# Reading a nanobody's interface with a VapC toxin

Our target is a bacterial VapC family toxin from a type II toxin-antitoxin system: MFLLDTNICIFLIKKKNQILIDKINKNYNKGIFISTLTLAELEFGIQNSEQKEKNRISLIEFLTIFDVLPFEERDTQAFGIIKADLRKSGNLISSIDALLAAQAISRNLIFITNNTKEFKRVKNLIFEDWSQ

Our starting binder is a nanobody: EVQLLESGGGLVQPGGSLRLSCAASGFTFYNRALSWVRQAPGKGPEWVSAIRGGDGIADYADSVKGRFTISRDNSKNTLYLQMNSLRAEDTAVYYCAKGSGGFGNPFEYRGQGTLVTVSS

The two are predicted to dock like this:
Amino acid sequence: MFLLDTNICIFLIKKKNQILIDKINKNYNKGIFISTLTLAELEFGIQNSEQKEKNRISLIEFLTIFDVLPFEERDTQAFGIIKADLRKSGNLISSIDALLAAQAISRNLIFITNNTKEFKRVKNLIFEDWSQ
Amino acid sequence: EVQLLESGGGLVQPGGSLRLSCAASGFTFYNRALSWVRQAPGKGPEWVSAIRGGDGIADYADSVKGRFTISRDNSKNTLYLQMNSLRAEDTAVYYCAKGSGGFGNPFEYRGQGTLVTVSS
């Protein structure tokens, strides 16, 4: 089962990468999730846009395709571990990225991202880049 | 294997009410956003409302806000649309819908529809 990062979701909404679309289609029956954290970022994008209604409809269409996975209390310990480890090694990643990685680890999900340089620094994260 | 079955349509006078139902199977219902879409005679499909999974945030087209209420019963895998203060322009075939991983049409899976006619 898989968890998509926010940039991957944006590419899918815009239909911007055929390799990614093909990978989604091949793996769709294995379970693919979107985090509520990603939803929060997409909701910000709608409010910050000049085409709110169009972008609302695009998000609605997208949400009918994938299951949504809430960030919950059980994910919080993994976040603490990730954040502390990254601070020790002097490697910074955004708090949203650390929260997404925590959810993937605590739920035993493969994290799908095109930002492998950042996420390779996260111990115990299993990730794949479906954009290439 | 995905099945969506709409019911509850009929003939109603302007100002009247109807409640539509959609029985769903073949997918994990409670985690998935679902939509109502309508198609008036001679027109293209129009998105009406959507509800998110779980306890569900609802979204509505401007044309139906304040008159229609979408809801879901996750224990019965059933989606509802309560339509109040109906108008002649609400006459359409109503479908419940979901998307697929194919990305060709985000409302690709829909049922046969249920006809709502609003007329004197």

Residues are numbered sequentially along each chain, not by an antibody scheme. Every structure and binding change here comes from a model's prediction, not from measurement.

The site is mostly helical. The target's stretch from Ile60 to Val68 offers hydrophobic side chains, backbone groups and the acids Glu61 and Asp67, with Asn25 and Tyr28 nearby. The binder meets it with three loops, CDR1, CDR2 and CDR3, and some framework. We compare each mutant with the parent sequence, meaning the best design so far.

## The loops around the target's central stretch

We begin with tyrosine in place of Arg52 in CDR2 and threonine in place of Gly101 in CDR3. Computed binding goes down sharply. Arg52 forms a salt bridge with the target's Glu43 and rests against its Leu63, while Gly101 only grazes the surface. Tyrosine cannot supply that charge, a plausible cause, but the mutant has no reliable pose to inspect.

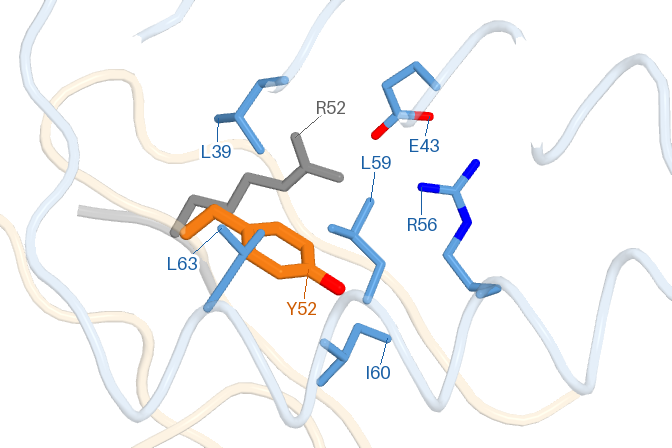
Tyrosine (orange) in place of Arg52 (gray), laid onto the parent's pose, with target residues including Glu43, Arg56 and Leu63 in blue. Dashes in these pictures mark polar contacts in a single prediction; the description keeps to bonds found in a majority of the models.

Now take lysine in place of Thr28 in CDR1 and serine in place of Lys98 in CDR3. This is predicted to impair binding severely. The original residues merely brush the target's Asp67 and Thr64, respectively, and the model cannot place the mutant with confidence, so contacts leave the loss unexplained.

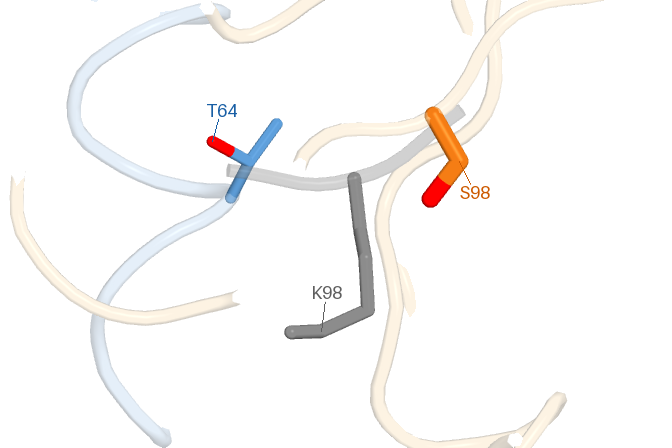
Serine in place of Lys98, beside the target's Thr64.

Next come arginine in place of Asn31 in CDR1 and leucine in place of Gly99 in CDR3. The pair is expected to hurt badly, and no dependable pose emerges. Both original residues make backbone hydrogen bonds, Asn31 to the target's Val68 and Gly99 to its Thr64. Glycine lets backbones approach closely, so leucine may simply not fit.

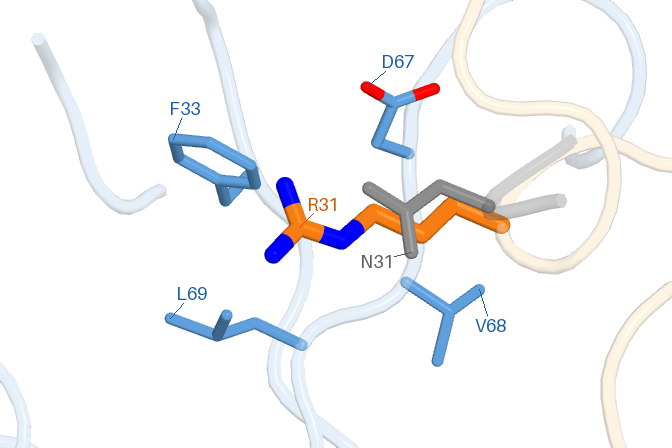
Arginine in place of Asn31, near the target's Phe33, Asp67 and Val68.

With serine in place of Gly53 in CDR2 and leucine in place of Pro106 in CDR3, computed binding goes up. Ser53 picks up a faint contact with the target's Val68. Leu106 still lies against the target's Glu61, though proline's backbone hydrogen bond to Thr64 is gone. Meanwhile, the binder's Arg32 gains a hydrogen bond to the target's backbone at Phe66. Replacing glycine and proline alters backbone freedom, so the loops may settle differently. Both substitutions enter the parent sequence.

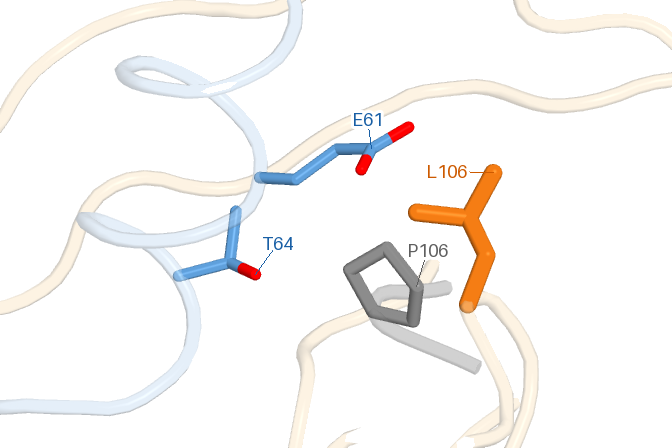
Leucine in place of Pro106, with the target's Glu61 and Thr64.

Consider valine in place of Asn31 and asparagine in place of Arg52. Computed binding drops steeply, and the pose is uncertain. Neutral asparagine cannot keep the salt bridge to the target's Glu43, and branched valine might disturb the backbone pairing with its Val68. Either could be responsible.

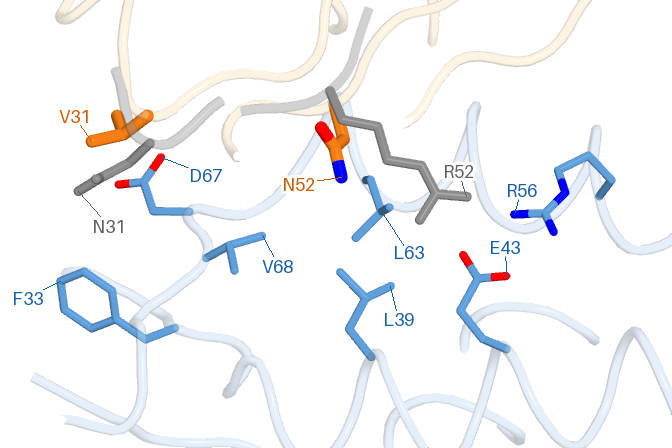
Valine in place of Asn31 and asparagine in place of Arg52, with target residues including Glu43, Asp67 and Val68.

## The rim of the interface

Glycine in place of Ala50 in CDR2, with lysine in place of Gly102 in CDR3, is predicted to impair binding greatly. Position 50 skims the target's Ile60 either way. Lysine lies against the target's Asn25 and Tyr28, and the backbone hydrogen bond to Asn25 passes from binder position 102 to Phe103. The binder's Arg32, however, loses its hydrogen bond to Tyr28. The long side chain may displace something more useful than it adds.

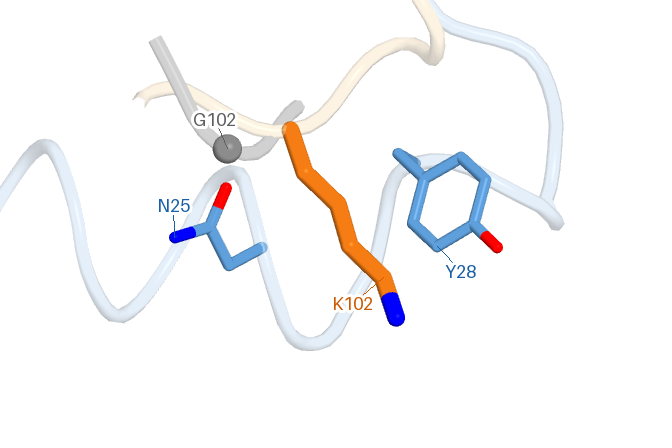
Lysine in place of Gly102, next to the target's Asn25 and Tyr28.

Now we have glycine in place of Asp55 in CDR2 and aspartate in place of Glu108 in CDR3. This is expected to help. Neither position holds a steady target contact before or after, so contacts do not explain why. One substitution removes a negative charge, the other shortens an acidic side chain, and both are carried forward.

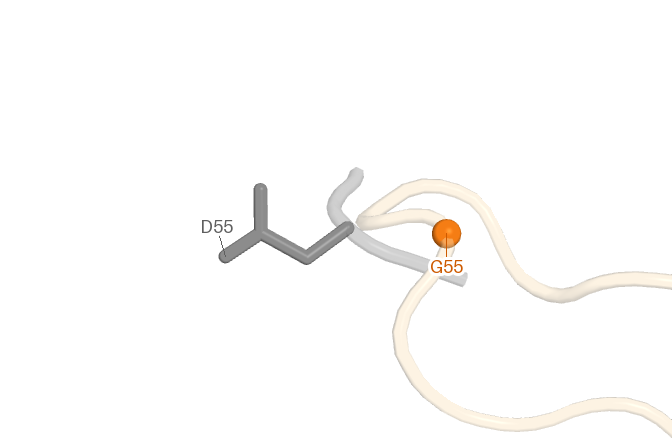
Glycine in place of Asp55, with no target residue near enough to draw.

## Around the target's Glu61, Thr64 and Ile65

With tyrosine in place of Asn31 and tryptophan in place of Ser35, both in CDR1, computed binding goes down. Tyr31 keeps the backbone bond to the target's Val68 and adds contact with its Phe33 and Leu69. Trp35 reaches the target's Ile60 and Glu61 and hydrogen-bonds to Thr64, which serine hardly met. But the binder's Leu106 comes off Glu61, perhaps crowded out. Added contact need not mean a better fit.

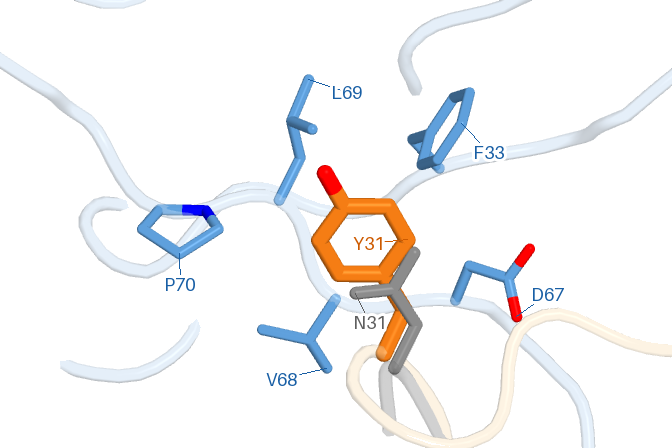
Tyrosine in place of Asn31, among target residues including Phe33, Asp67 and Leu69.

Serine in place of Leu34 in CDR1, together with tryptophan in place of Gly99, is expected to hurt a great deal. Position 34 keeps its light touch on the target's Thr64. Trp99 leans on the target's Ile65 but gives up glycine's hydrogen bonds to Thr64. The binder's Arg32 also loses its bonds to that backbone, and a new salt bridge from binder Asp59 to target Arg56 does not compensate. Bulk may pry this region apart, though losing leucine could also unsettle the nanobody's core.

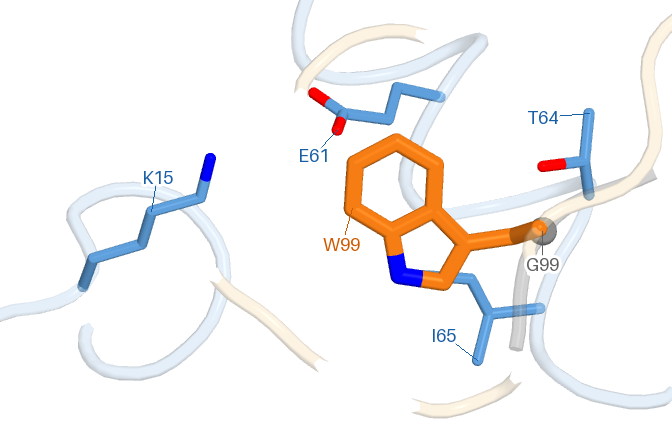
Tryptophan in place of Gly99, with the target's Lys15, Glu61, Thor64 and Ile65.

Aspartate in place of Gly55 and proline in place of Leu106 restore two starting residues. The mutant is predicted to impair binding. Position 55 stays clear of the target, proline loses leucine's contact with target Glu61, and binder Ala33 loses a backbone hydrogen bond to target Leu63. Gly55, Leu106 or both therefore seem to contribute.

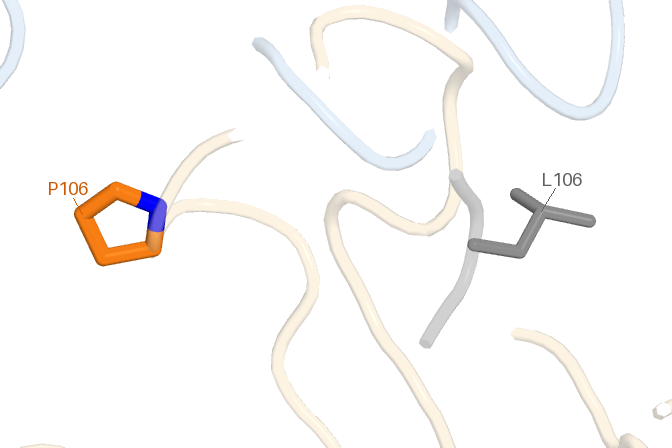
Proline in place of Leu106, with the parent laid onto the mutant's pose and no target residue near enough to draw.

Within CDR3, take tryptophan in place of Ser100 and leucine in place of Gly101. Computed binding goes down. Tryptophan, like serine, only grazes the target. Leu101 settles against the target's Leu12 and Ile65, but the binder's Phe103 loses its hold on those residues and on Ile24. Leucine appears to compete for a hydrophobic patch that is already occupied.

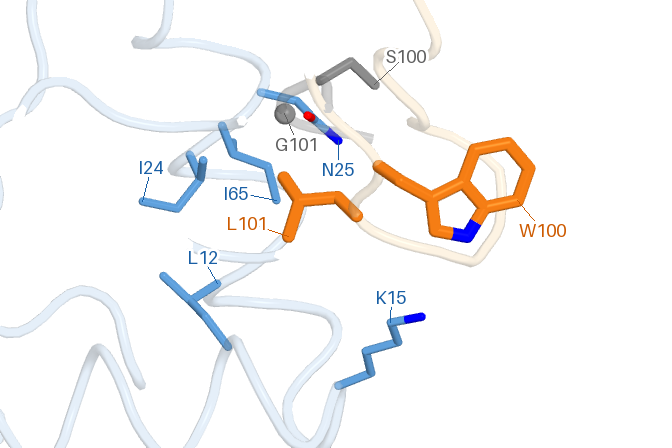
Tryptophan in place of Ser100 and leucine in place of Gly101, near the target's Leu12, Ile24 and Ile65, with the parent laid onto the mutant's pose.

In CDR1, aspartate in place of Arg32 and tryptophan in place of Ala33 are predicted to impair binding heavily. Arg32 bonds to the target's Tyr28 and its backbone from Thr64 to Phe66, and pairs with its Asp67. Ala33 sits against the target's Leu63 and Thr64. Aspartate would face a like charge and tryptophan would need much more room, though without a trustworthy pose both explanations remain inferences.

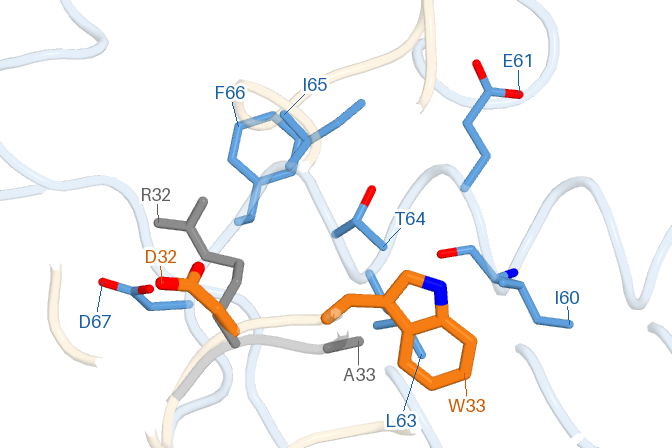
Aspartate in place of Arg32 and tryptophan in place of Ala33, laid onto the parent's pose, near the target's Leu63, Thr64 and Asp67.

## CDR3 and the surface near the target's Asn25 and Tyr28

Next is arginine in place of Tyr30 in CDR1, with histidine in place of Gly101. This is predicted to improve binding. Position 30 has no steady contact in either form. His101 nestles against the target's Asn25 and Tyr28, which glycine only brushed, and a polar ring plausibly suits an amide and an aromatic neighbor. Elsewhere, binder Arg32 shifts from target Thr64 toward Asp67, binder Lys98 meets Thr64, and framework Trp47 reaches target Ile57. We cannot divide the credit, and both substitutions join the parent sequence.

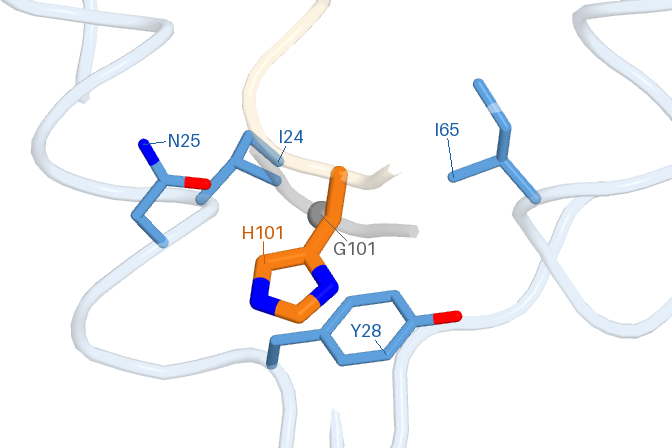
Histidine in place of Gly101, with the target's Ile24, Asn25, Tyr28 and Ile65.

With threonine in place of Gly99 and alanine in place of Gly104, both in CDR3, computed binding goes far down. Thr99 hydrogen-bonds to the target's Thr64 and Tyr28, but Ala104 lacks glycine's backbone bond to its Lys15. The binder's Ala33 also loses its grip on target Leu63 and Thr64. Even small side chains may distort a loop that relies on glycine.

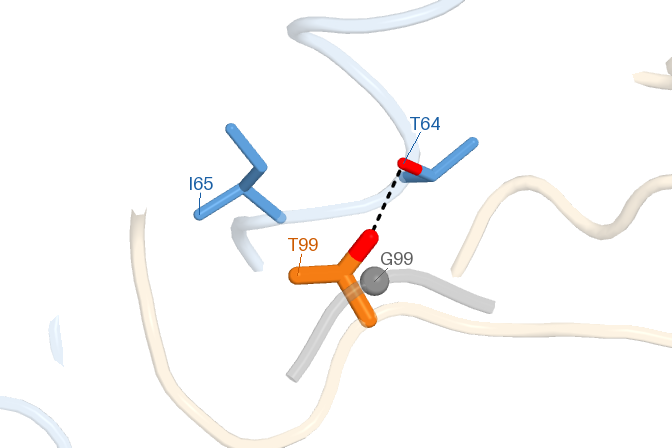
Threonine in place of Gly99, beside the target's Thr64 and Ile65, with the parent laid onto the mutant's pose.

Leucine in place of the binder's Ile57 in CDR2, with threonine in place of His101, is expected to hurt severely. Position 57 makes no steady contact either way. Threonine scarcely reaches the target's Asn25 and Tyr28, and the binder's Phe107 loses its contacts with target Ile60 and Glu61. Histidine may help position the whole loop, although this pair does not isolate it.

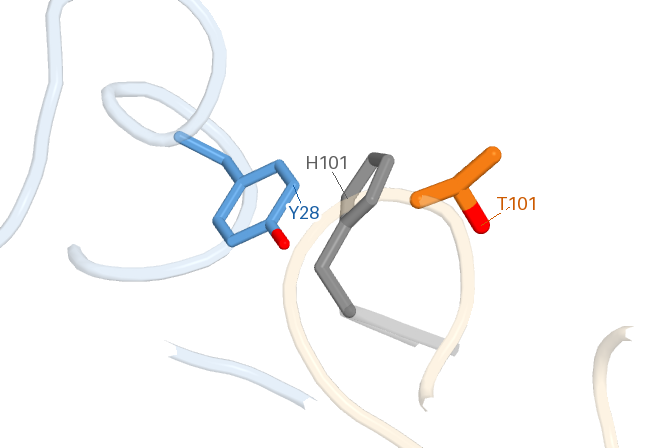
Threonine in place of His101, near the target's Tyr28, with the parent laid onto the mutant's pose.

## The whole interface

The best design has arginine in place of Tyr30, serine in place of Gly53, glycine in place of Asp55, histidine in place of Gly101, leucine in place of Pro106 and aspartate in place of Glu108. Its computed binding is far better than the start's, and its interface is modelled with confidence.

Here is its sequence: EVQLLESGGGLVQPGGSLRLSCAASGFTFRNRALSWVRQAPGKGPEWVSAIRSGGGIADYADSVKGRFTISRDNSKNTLYLQMNSLRAEDTAVYYCAKGSHGFGNLFDYRGQGTLVTVSS

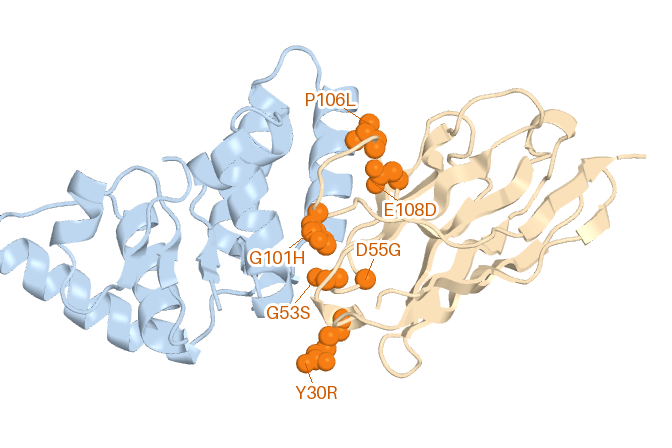
The whole final complex, with the target pale blue, the binder pale orange and side chains that differ from the start as orange spheres.

So what does this target want? In CDR1, the predictions favor arginine at 32 to engage the target's Tyr28 and Asp67, flanked by asparagine at 31 and a small alanine at 33 that pair with the target's backbone. In CDR2, they favor a positive arginine at 52 opposite target Glu43.

In CDR3, they favor glycine at 99, 102 and 104, a polar ring at 101 against target Asn25 and Tyr28, and phenylalanine at 103 on the target's hydrophobic Leu12, Phe62, Ile65 and Phe66. Hydrophobic side chains at 106 and 107 cover the target's Ile57, Ile60 and Glu61.

Because the substitutions come in pairs, each preference is an inference. Taken together, the predictions argue against removing the binder's salt-bridging arginines, adding bulk where backbones meet, or gaining a contact by displacing a well-seated neighbor.